Researcher: The target is 30S ribosomal protein S5 from Paracoccus, possibly just one domain of it: MTGIPDFTISKLTVIDGQPNTRGNRLLASFNLNMPITAVTGCVLIEKAEGIVAAYGPTGKTPGGHKASANITDPVLARAVTRRAAVIYGAFTGREMSDE

The starting antibody Fv, heavy chain (HC) and light chain (LC), is: VH: QVQLVQSGAEVRKPGASVKVSCKASGDTLTNVIISWVRQAPGQGLEWMGGIFPVYEATNYAQAFQGRVTITANESTSTAYMELSSLRSEDTAIYYCARRTTKPLYFAYWGAGTLVTVSS VL: DIQMTQSPSTLSASIGDRVTITCRASEGVSDDLAWYQQKPGKAPKLLIYKGDKLQSGAPSRFSGSGSGTDFTLTISSLQPDDFATYYCQQNYSPPLTFGGGTKLEIK

Modelled complex:
């Protein structure tokens, strides 16, 4: 079962942020485009153990409460992570692992 | 052998914009990053940024963030660099350079485009 | 940003000499360092990549060494064609910064 929707990544911007207190760092932001939705402000994060993962954006509602978009299908999340990591690696020369 | 052919010299006044082109002959822009590096007269090399055209992915040096826009047209195998709000210190030769995703180095360079900013 | 410091800024040497140019990064760049040769009026030309790997077509008298923060370009026996300016560049982390250059003059 490979029912992953078609997707593209666009406007990936390298950030290479500093590690936070947990050792996680922001590597890049990007847009995730799918037939039924487009999600701007996705991020590629390097975790303390050196494994990368892509996440949807976070923000705030007008009332100041946290808001986010999540990629809940783990197969899609891994596919998005791998493609973002390939693009990021092309700019930076770093080999990235999603496991 | 891939060659990068750049557009001709430009003269601009302060405050204007300039757009330089870089056409890849003999190959496509697939799986390559086109970067822009400038060199002011008598000075060293300064990396400005780059584009991975297949993904429209960009990376800009902080010094040029907000003034530089790098784009590409895959169908014509051409990358573009636009620099806005020009100042006299932007007078330089602007090079495009191509690298693959592995290994990471600039093996192919254009001949350069002189941009002169003067009143 | 990772700052790249080259030395010397100018070097005079005779044909046949062994010439050494150094490059120091402000923080570790692993082996992600390249060396370029630039002659007046020409685009830079890649000589060495990954710190010590000779680019196809570059003369074998050129060699690179080092890792981390300290890198060296060596010309084993200087030839007339080697009169040029040499730049190092780190490819570890954007911005992909260059050293200030070393102008090699034939004595």
């Amino acid at each position: 079962m490979t029912g992953i929707p078609d997707f593209t990544i666009s406007k990936l911007t390298v950030i290479d942020g500093q590690p936070n207190t947990r050792g996680n760092r922001l590597l890049a932001s990007f847009n995730l485009n799918m037939p039924i939705t487009a999600v701007t402000g996705c991020v590629l994060i390097e975790k303390a153990e050196g494994i990368v993962a892509a996440y949807g954006p976070t923000g705030k509602t007008p009332g100041g409460h946290k808001a986010s978009a999540n990629i809940t299908d783990p197969v899609l999340a891994r596919a998005v992570t791998r493609r973002a990591a390939v693009i990021y690696g092309a700019f930076t020369g770093r080999e990235m692992s999603d496991e | 052998q891939v060659q990068l052919v750049q557009s001709g010299a430009e003269v601009r006044k302060p405050g204007a914009s300039v757009k330089v082109s870089c056409k890849a002959s003999g190959d496509t822009l697939t799986n390559v990053i086109i970067s822009w590096v400038r060199q002011a007269p008598g000075q060293g090399l300064e990396w400005m940024g780059g584009i991975f055209p297949v993904y429209e992915a960009t990376n800009y040096a902080q010094a040029f963030q907000g003034r530089v826009t790098i784009t590409a047209n895959e169908s014509t195998s051409t990358a573009y660099m636009e620099l806005s709000s020009l100042r006299s210190e932007d007078t330089a030769i602007y090079y495009c350079a191509r690298r693959t995703t592995k290994p990471l180095y600039f093996a192919y360079w254009g001949a350069g485009t002189l941009v002169t900013v003067s009143s | 940003d990772i700052q790249m410091t080259q030395s010397p800024s100018t070097l005079s040497a005779s044909i046949g000499d062994r010439v050494t140019i150094t490059c120091r990064a402000s923080e570790g760049v692993s082996d992600d360092l390249a060396w370029y040769q630039q002659k007046p009026g020409k685009a830079p030309k890649l000589l060495i990549y990954k710190g010590d790997k000779l680019q196809s077509g570059a003369p074998s008298r050129f060699s690179g060494s080092g890792s981390g923060t300290d890198f060296t370009l060596t010309i084993s026996s200087l030839q007339p064609d080697d009169f040029a300016t040499y730049y190092c560049q780190q490819n570890y982390s954007p911005p992909l910064t260059f050293g200030g250059g070393t102008k090699l003059e034939i004595k």

Which site are we discussing?

Modeller: Target residues Ile9 to Val14, a strand running into a loop, together with helical Ile87 and Gly89 to Thr92, followed by Gly93. All structures and binding outcomes here are predictions, untested by experiment. Numbering is sequential along each chain.

Researcher: What happens with HC R99E and L104N in CDR-H3, plus LC S93Y in CDR-L3?

Modeller: Computed binding goes down. Neither the starting design nor this variant has a reliable placement on the target, so contacts cannot explain the drop.

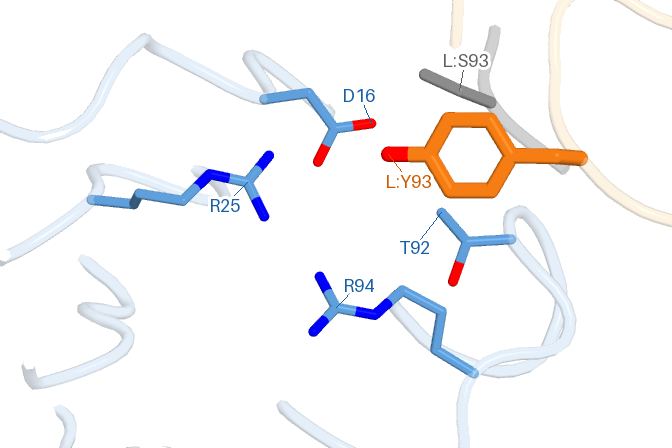
LC S93Y with target Asp16, Arg25, Thr92 and Arg94; close-ups show the old side chain in gray, the new in orange and target residues in blue. Here and below, any dashes link polar atoms that lie close in one sampled model; the text counts only contacts that most of the models share.

Researcher: And HC T58W, in CDR-H2?

Modeller: Computed binding stays about level. The pose remains uncertain with the bulky indole, and the starting design is still the parent sequence.

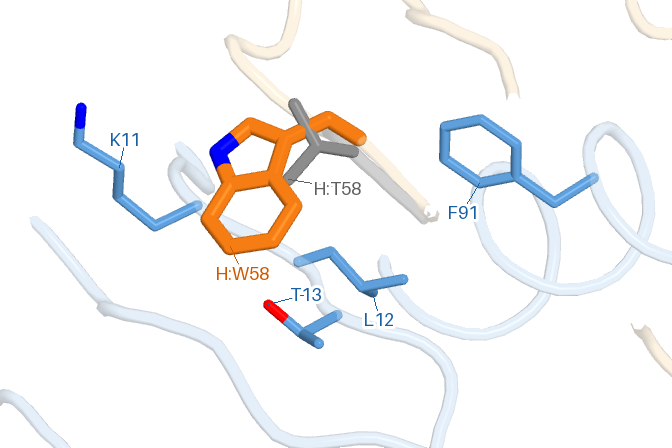
HC T58W with target Lys11, Leu12, Thr13 and Phe91.

Researcher: What about HC T58V with R99Y?

Modeller: Computed binding goes up, and both mutations enter the parent sequence. A credible pose emerges, with HC Tyr99 against target Ala90 and HC Val58 grazing target Phe91. Exchanging a charge for an aromatic ring and a hydroxyl for a methyl may suit this nonpolar patch, though their effects cannot be separated.

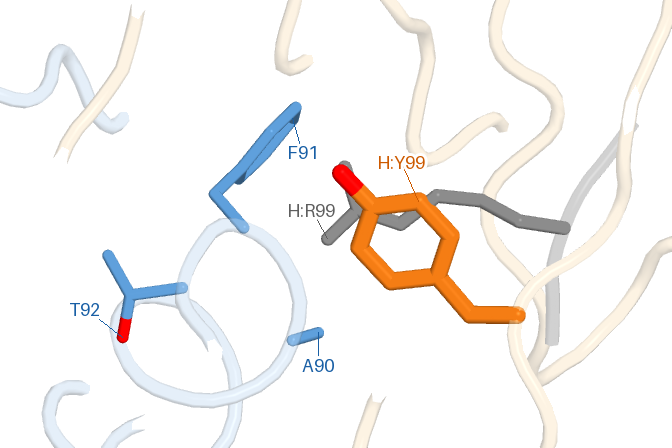
HC R99Y with target Ala90, Phe91 and Thr92.

Researcher: How do HC E56Q and LC D32Y fare?

Modeller: They send computed binding down, and the pose becomes uncertain. In the parent sequence, HC Glu56 brushes target Ser10 and Lys11, while LC Asp32, in CDR-L1, brushes target Gly93 and Arg94. Each mutation removes an acid near a basic residue, so lost electrostatic attraction is a plausible cause.

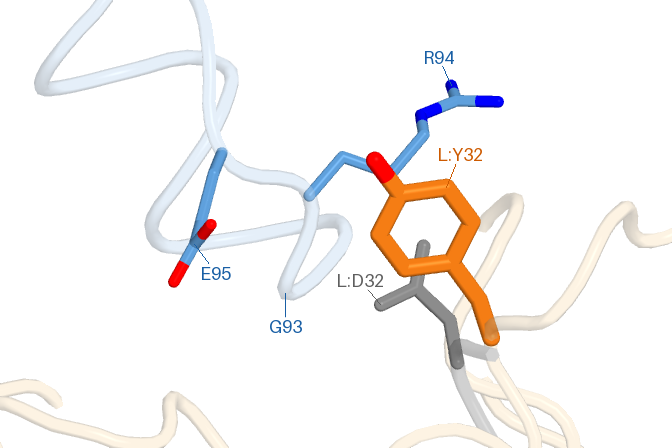
LC D32Y with target Gly93, Arg94 and Glu95.

Researcher: Take HC L104Y with LC Y92I.

Modeller: Computed binding barely moves, so neither is kept. HC Leu104 rests on target Ala90, Thr92 and Gly93; tyrosine instead meets Gly93 and Glu95, while HC Thr101 picks up Ala90. LC Ile92 lies against target Arg94 as Tyr92 does. The packing seems merely redistributed.

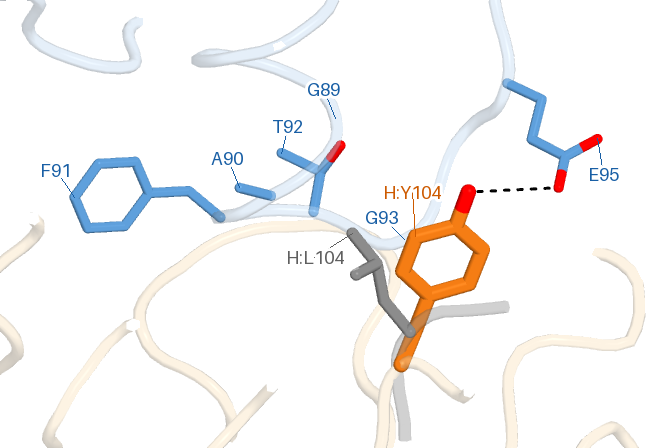
HC L104Y with target Gly89 to Gly93 and Glu95.

Researcher: What does HC Y55N do?

Modeller: Computed binding goes down sharply. HC Tyr55 leans on target Arg83 and Ile87, and with the small, polar asparagine no dependable pose remains. This parent sequence probably relies on the ring to hold CDR-H2 against the helix.

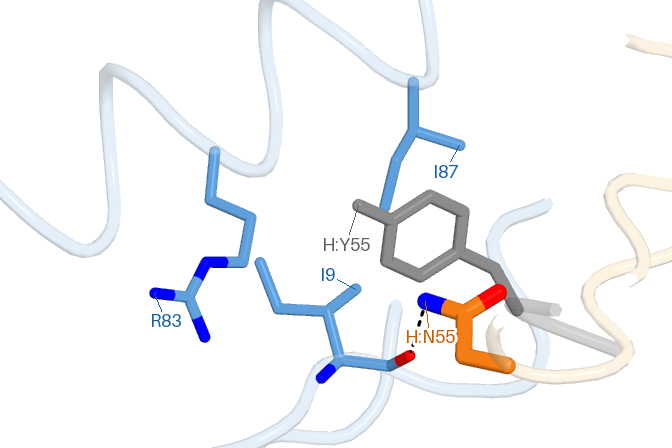
HC Y55N with target Ile9, Arg83 and Ile87.

Researcher: And HC L104R with LC L96W?

Modeller: Computed binding goes up, and both are carried forward. HC Arg104 keeps leucine's contacts with target Thr92 and Gly93 and adds hydrogen bonds to the backbone of Phe91 and Thr92, while HC Thr101 takes over Ala90. LC Leu96 only skims target Phe91, whereas tryptophan presses against it and hydrogen-bonds to its backbone. Helix ends expose carbonyl oxygens, which likely welcome both new donors.

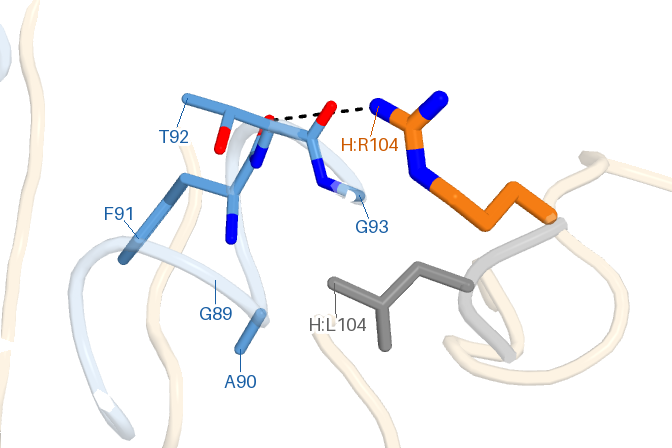
HC L104R with target Gly89 to Gly93.

Researcher: What comes of HC F52M and LC P94G?

Modeller: There is little change in computed binding, and the parent sequence stands. HC Phe52 covers target Ile87, Ala90 and Phe91; methionine retains only Phe91. LC Gly94 gives up proline's packing on target Val14 and Phe91 but bonds backbone to backbone with Thr92, using an amide hydrogen that proline lacks.

HC Val58 also gains a backbone hydrogen bond with target Leu12 and contact with Thr13, and HC Glu56 settles against Lys11. However, HC Asn59 loses its bond to the target Val14 backbone, HC Arg104 its packing on Thr92, and LC Tyr92 its packing on Arg94. Gains and losses appear to cancel.

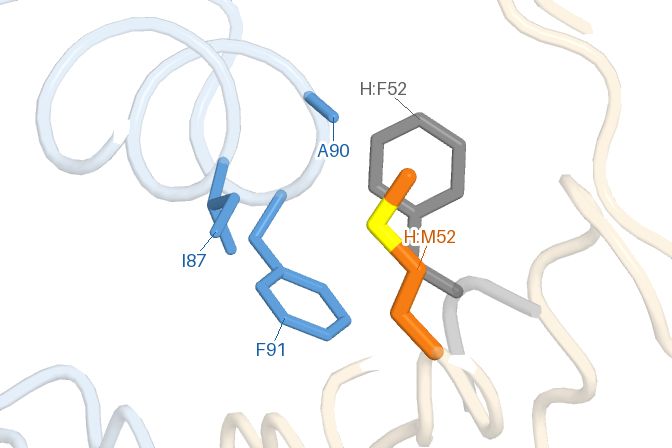
HC F52M with target Ile87, Ala90 and Phe91.

Researcher: How about HC R104K?

Modeller: Computed binding goes down steeply, with no trustworthy pose left. Lysine preserves the charge, so charge alone seems insufficient. Arginine's flat guanidinium group can donate hydrogen bonds over a wider span, which probably helps it engage the backbone of both target Phe91 and Thr92.

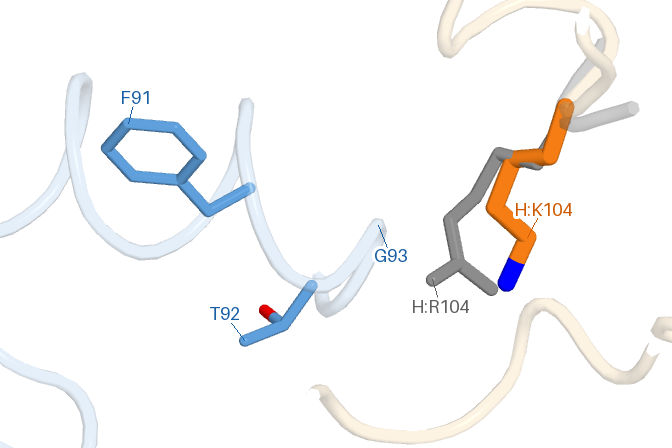
HC R104K with target Phe91, Thr92 and Gly93.

Researcher: Suppose HC F52M and LC P94G are combined with HC N59S.

Modeller: Computed binding goes up, and all three join the parent sequence. HC Asn59 touches target Phe91 and bonds to the Val14 backbone; serine drops that bond and nestles against both residues. The backbone bonds from HC Val58 to target Leu12 and LC Gly94 to target Thr92 reappear, along with the earlier packing changes, and LC Ser93 loses a hydrogen bond to target Asp16.

Since the other two mutations are neutral as a pair, serine makes the difference in this background. Its smaller size may fit better once CDR-H2 lies alongside the target backbone.

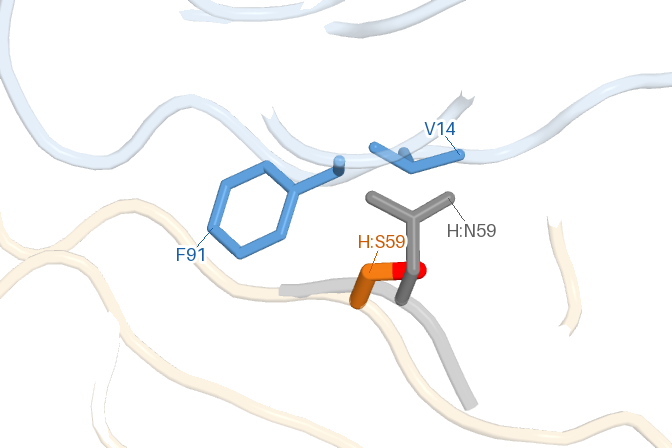
HC N59S with target Val14 and Phe91, the old binder superimposed on the new pose.

Researcher: What if HC M52F restores the phenylalanine?

Modeller: Computed binding goes down, so methionine stays. Phenylalanine keeps the contact with target Phe91 and adds Ala90, so the contacts don't account for the decline. A flexible side chain may simply fit this arrangement more easily.

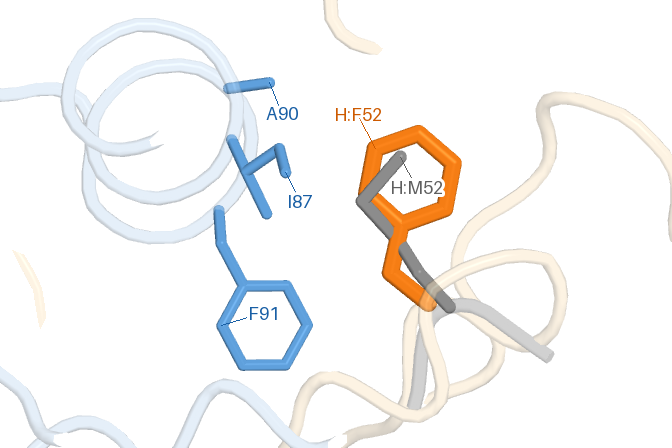
HC M52F with target Ile87, Ala90 and Phe91.

Researcher: And HC Y55N on the current parent sequence?

Modeller: This time computed binding goes up, and the mutation is kept. HC Tyr55 now has a backbone hydrogen bond with target Lys11, which asparagine preserves. The ring's contact with target Ile87 is lost, but HC Met52 takes it over. With backbone pairing holding the loop, the ring has probably become dispensable, which would explain how one mutation gives opposite outcomes.

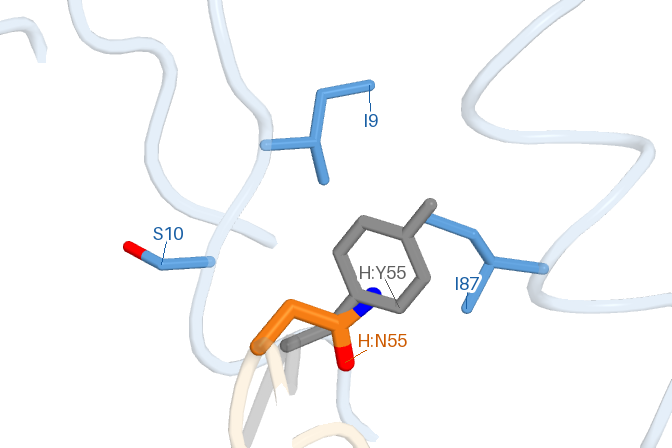
HC Y55N with target Ile9, Ser10 and Ile87.

Researcher: What about HC E56W with LC W96T?

Modeller: Down goes computed binding. HC Trp56 still lies against target Lys11 but lacks glutamate's complementary charge. LC Thr96 makes no lasting contact where tryptophan covers target Phe91 and Thr92. HC Arg104, which in this parent sequence bonds to the target Gly89 backbone and rests on Ala90, shifts toward Phe91 and Gly93. Either mutation could be responsible.

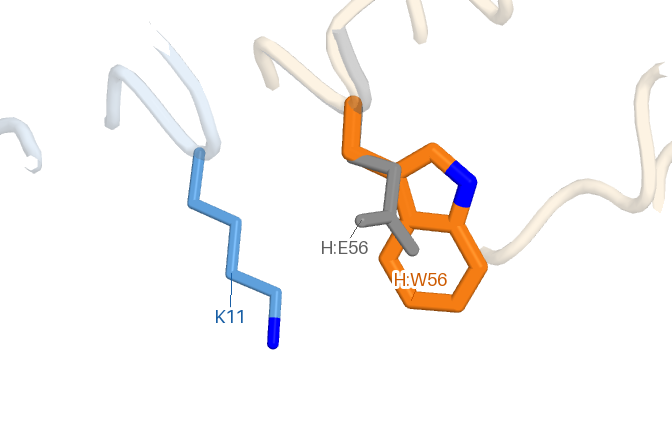
HC E56W with target Lys11.

Researcher: How does the variant with HC A57L and S59D do?

Modeller: Computed binding goes down by a wide margin, and the pose is no longer reliable. In the parent sequence, HC Ala57 tucks against target Leu12 and Phe91, and HC Ser59 against Val14 and Phe91. Leucine may crowd this space, and aspartate may bury a charge among nonpolar groups.

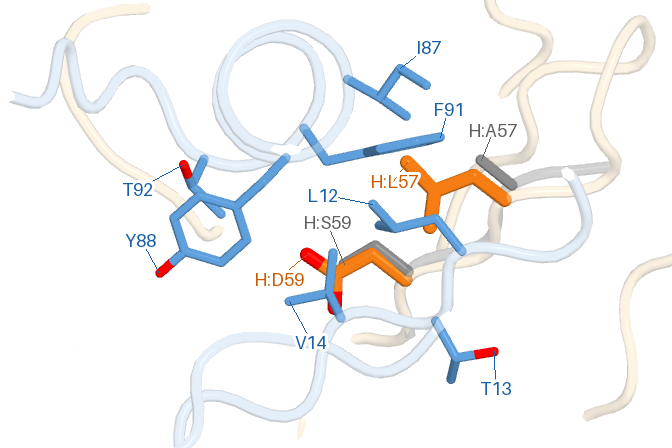
HC S59D and A57L with target Leu12 to Val14, Ile87, Tyr88, Phe91 and Thr92, the variant superimposed on the earlier pose.

Researcher: And HC N55E and V58L with LC G94S?

Modeller: Computed binding goes a long way down, and the pose shifts. HC Glu55 only grazes target Ile87, its backbone bond with Lys11 passing to HC Glu56. HC Leu58 keeps valine's backbone bonds with target Leu12 and Val14, but leans on Lys11 instead of Thr13. LC Ser94 trades the bond with target Thr92 for one with Asp16. HC Ile33 also leaves target Ala90, and HC Met52 moves there from Ile87. The altered alignment probably matters, but no single mutation can be blamed.

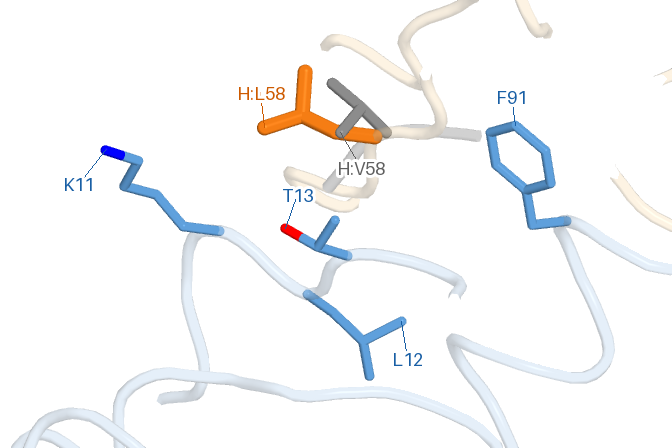
HC V58L with target Lys11, Leu12, Thr13 and Phe91.

Researcher: Which design is best overall?

Modeller: The parent sequence carrying HC F52M, Y55N, T58V, N59S, R99Y and L104R, with LC P94G and L96W. Its computed binding is far above the start, and its interface is confidently predicted: VH: QVQLVQSGAEVRKPGASVKVSCKASGDTLTNVIISWVRQAPGQGLEWMGGIMPVNEAVSYAQAFQGRVTITANESTSTAYMELSSLRSEDTAIYYCARYTTKPRYFAYWGAGTLVTVSS VL: DIQMTQSPSTLSASIGDRVTITCRASEGVSDDLAWYQQKPGKAPKLLIYKGDKLQSGAPSRFSGSGSGTDFTLTISSLQPDDFATYYCQQNYSGPWTFGGGTKLEIK

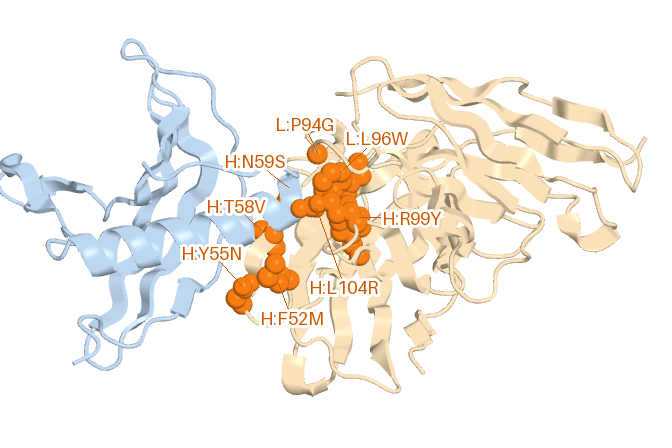
The final complex, with the target pale blue, the binder pale orange and side chains that differ from the start as orange spheres.

Researcher: So what does this target want from a binder?

Modeller: The predictions favor close packing around target Phe91, supplied by HC Ile33, Met52, Ala57 and Ser59 and LC Trp96. Flexible methionine suits HC 52 and also covers target Ile87, while HC Ile33 and Thr101 cover Ala90.

They also favor backbone pairing: HC Asn55 with target Lys11, HC Val58 with Leu12 and Val14, and LC Gly94 with Thr92. Arginine at HC 104 supplies hydrogen bonds to the backbone of target Gly89 and Ala90, and an acid at HC 56 appears to suit Lys11.

The models argue against lysine at HC 104, and against removing the HC 55 ring before the loop has other support. Less certainly, because these mutations come in combinations, they disfavor bulk at HC 57, charge at HC 59, a small residue at LC 96, and changing HC 55, HC 58 and LC 94 together.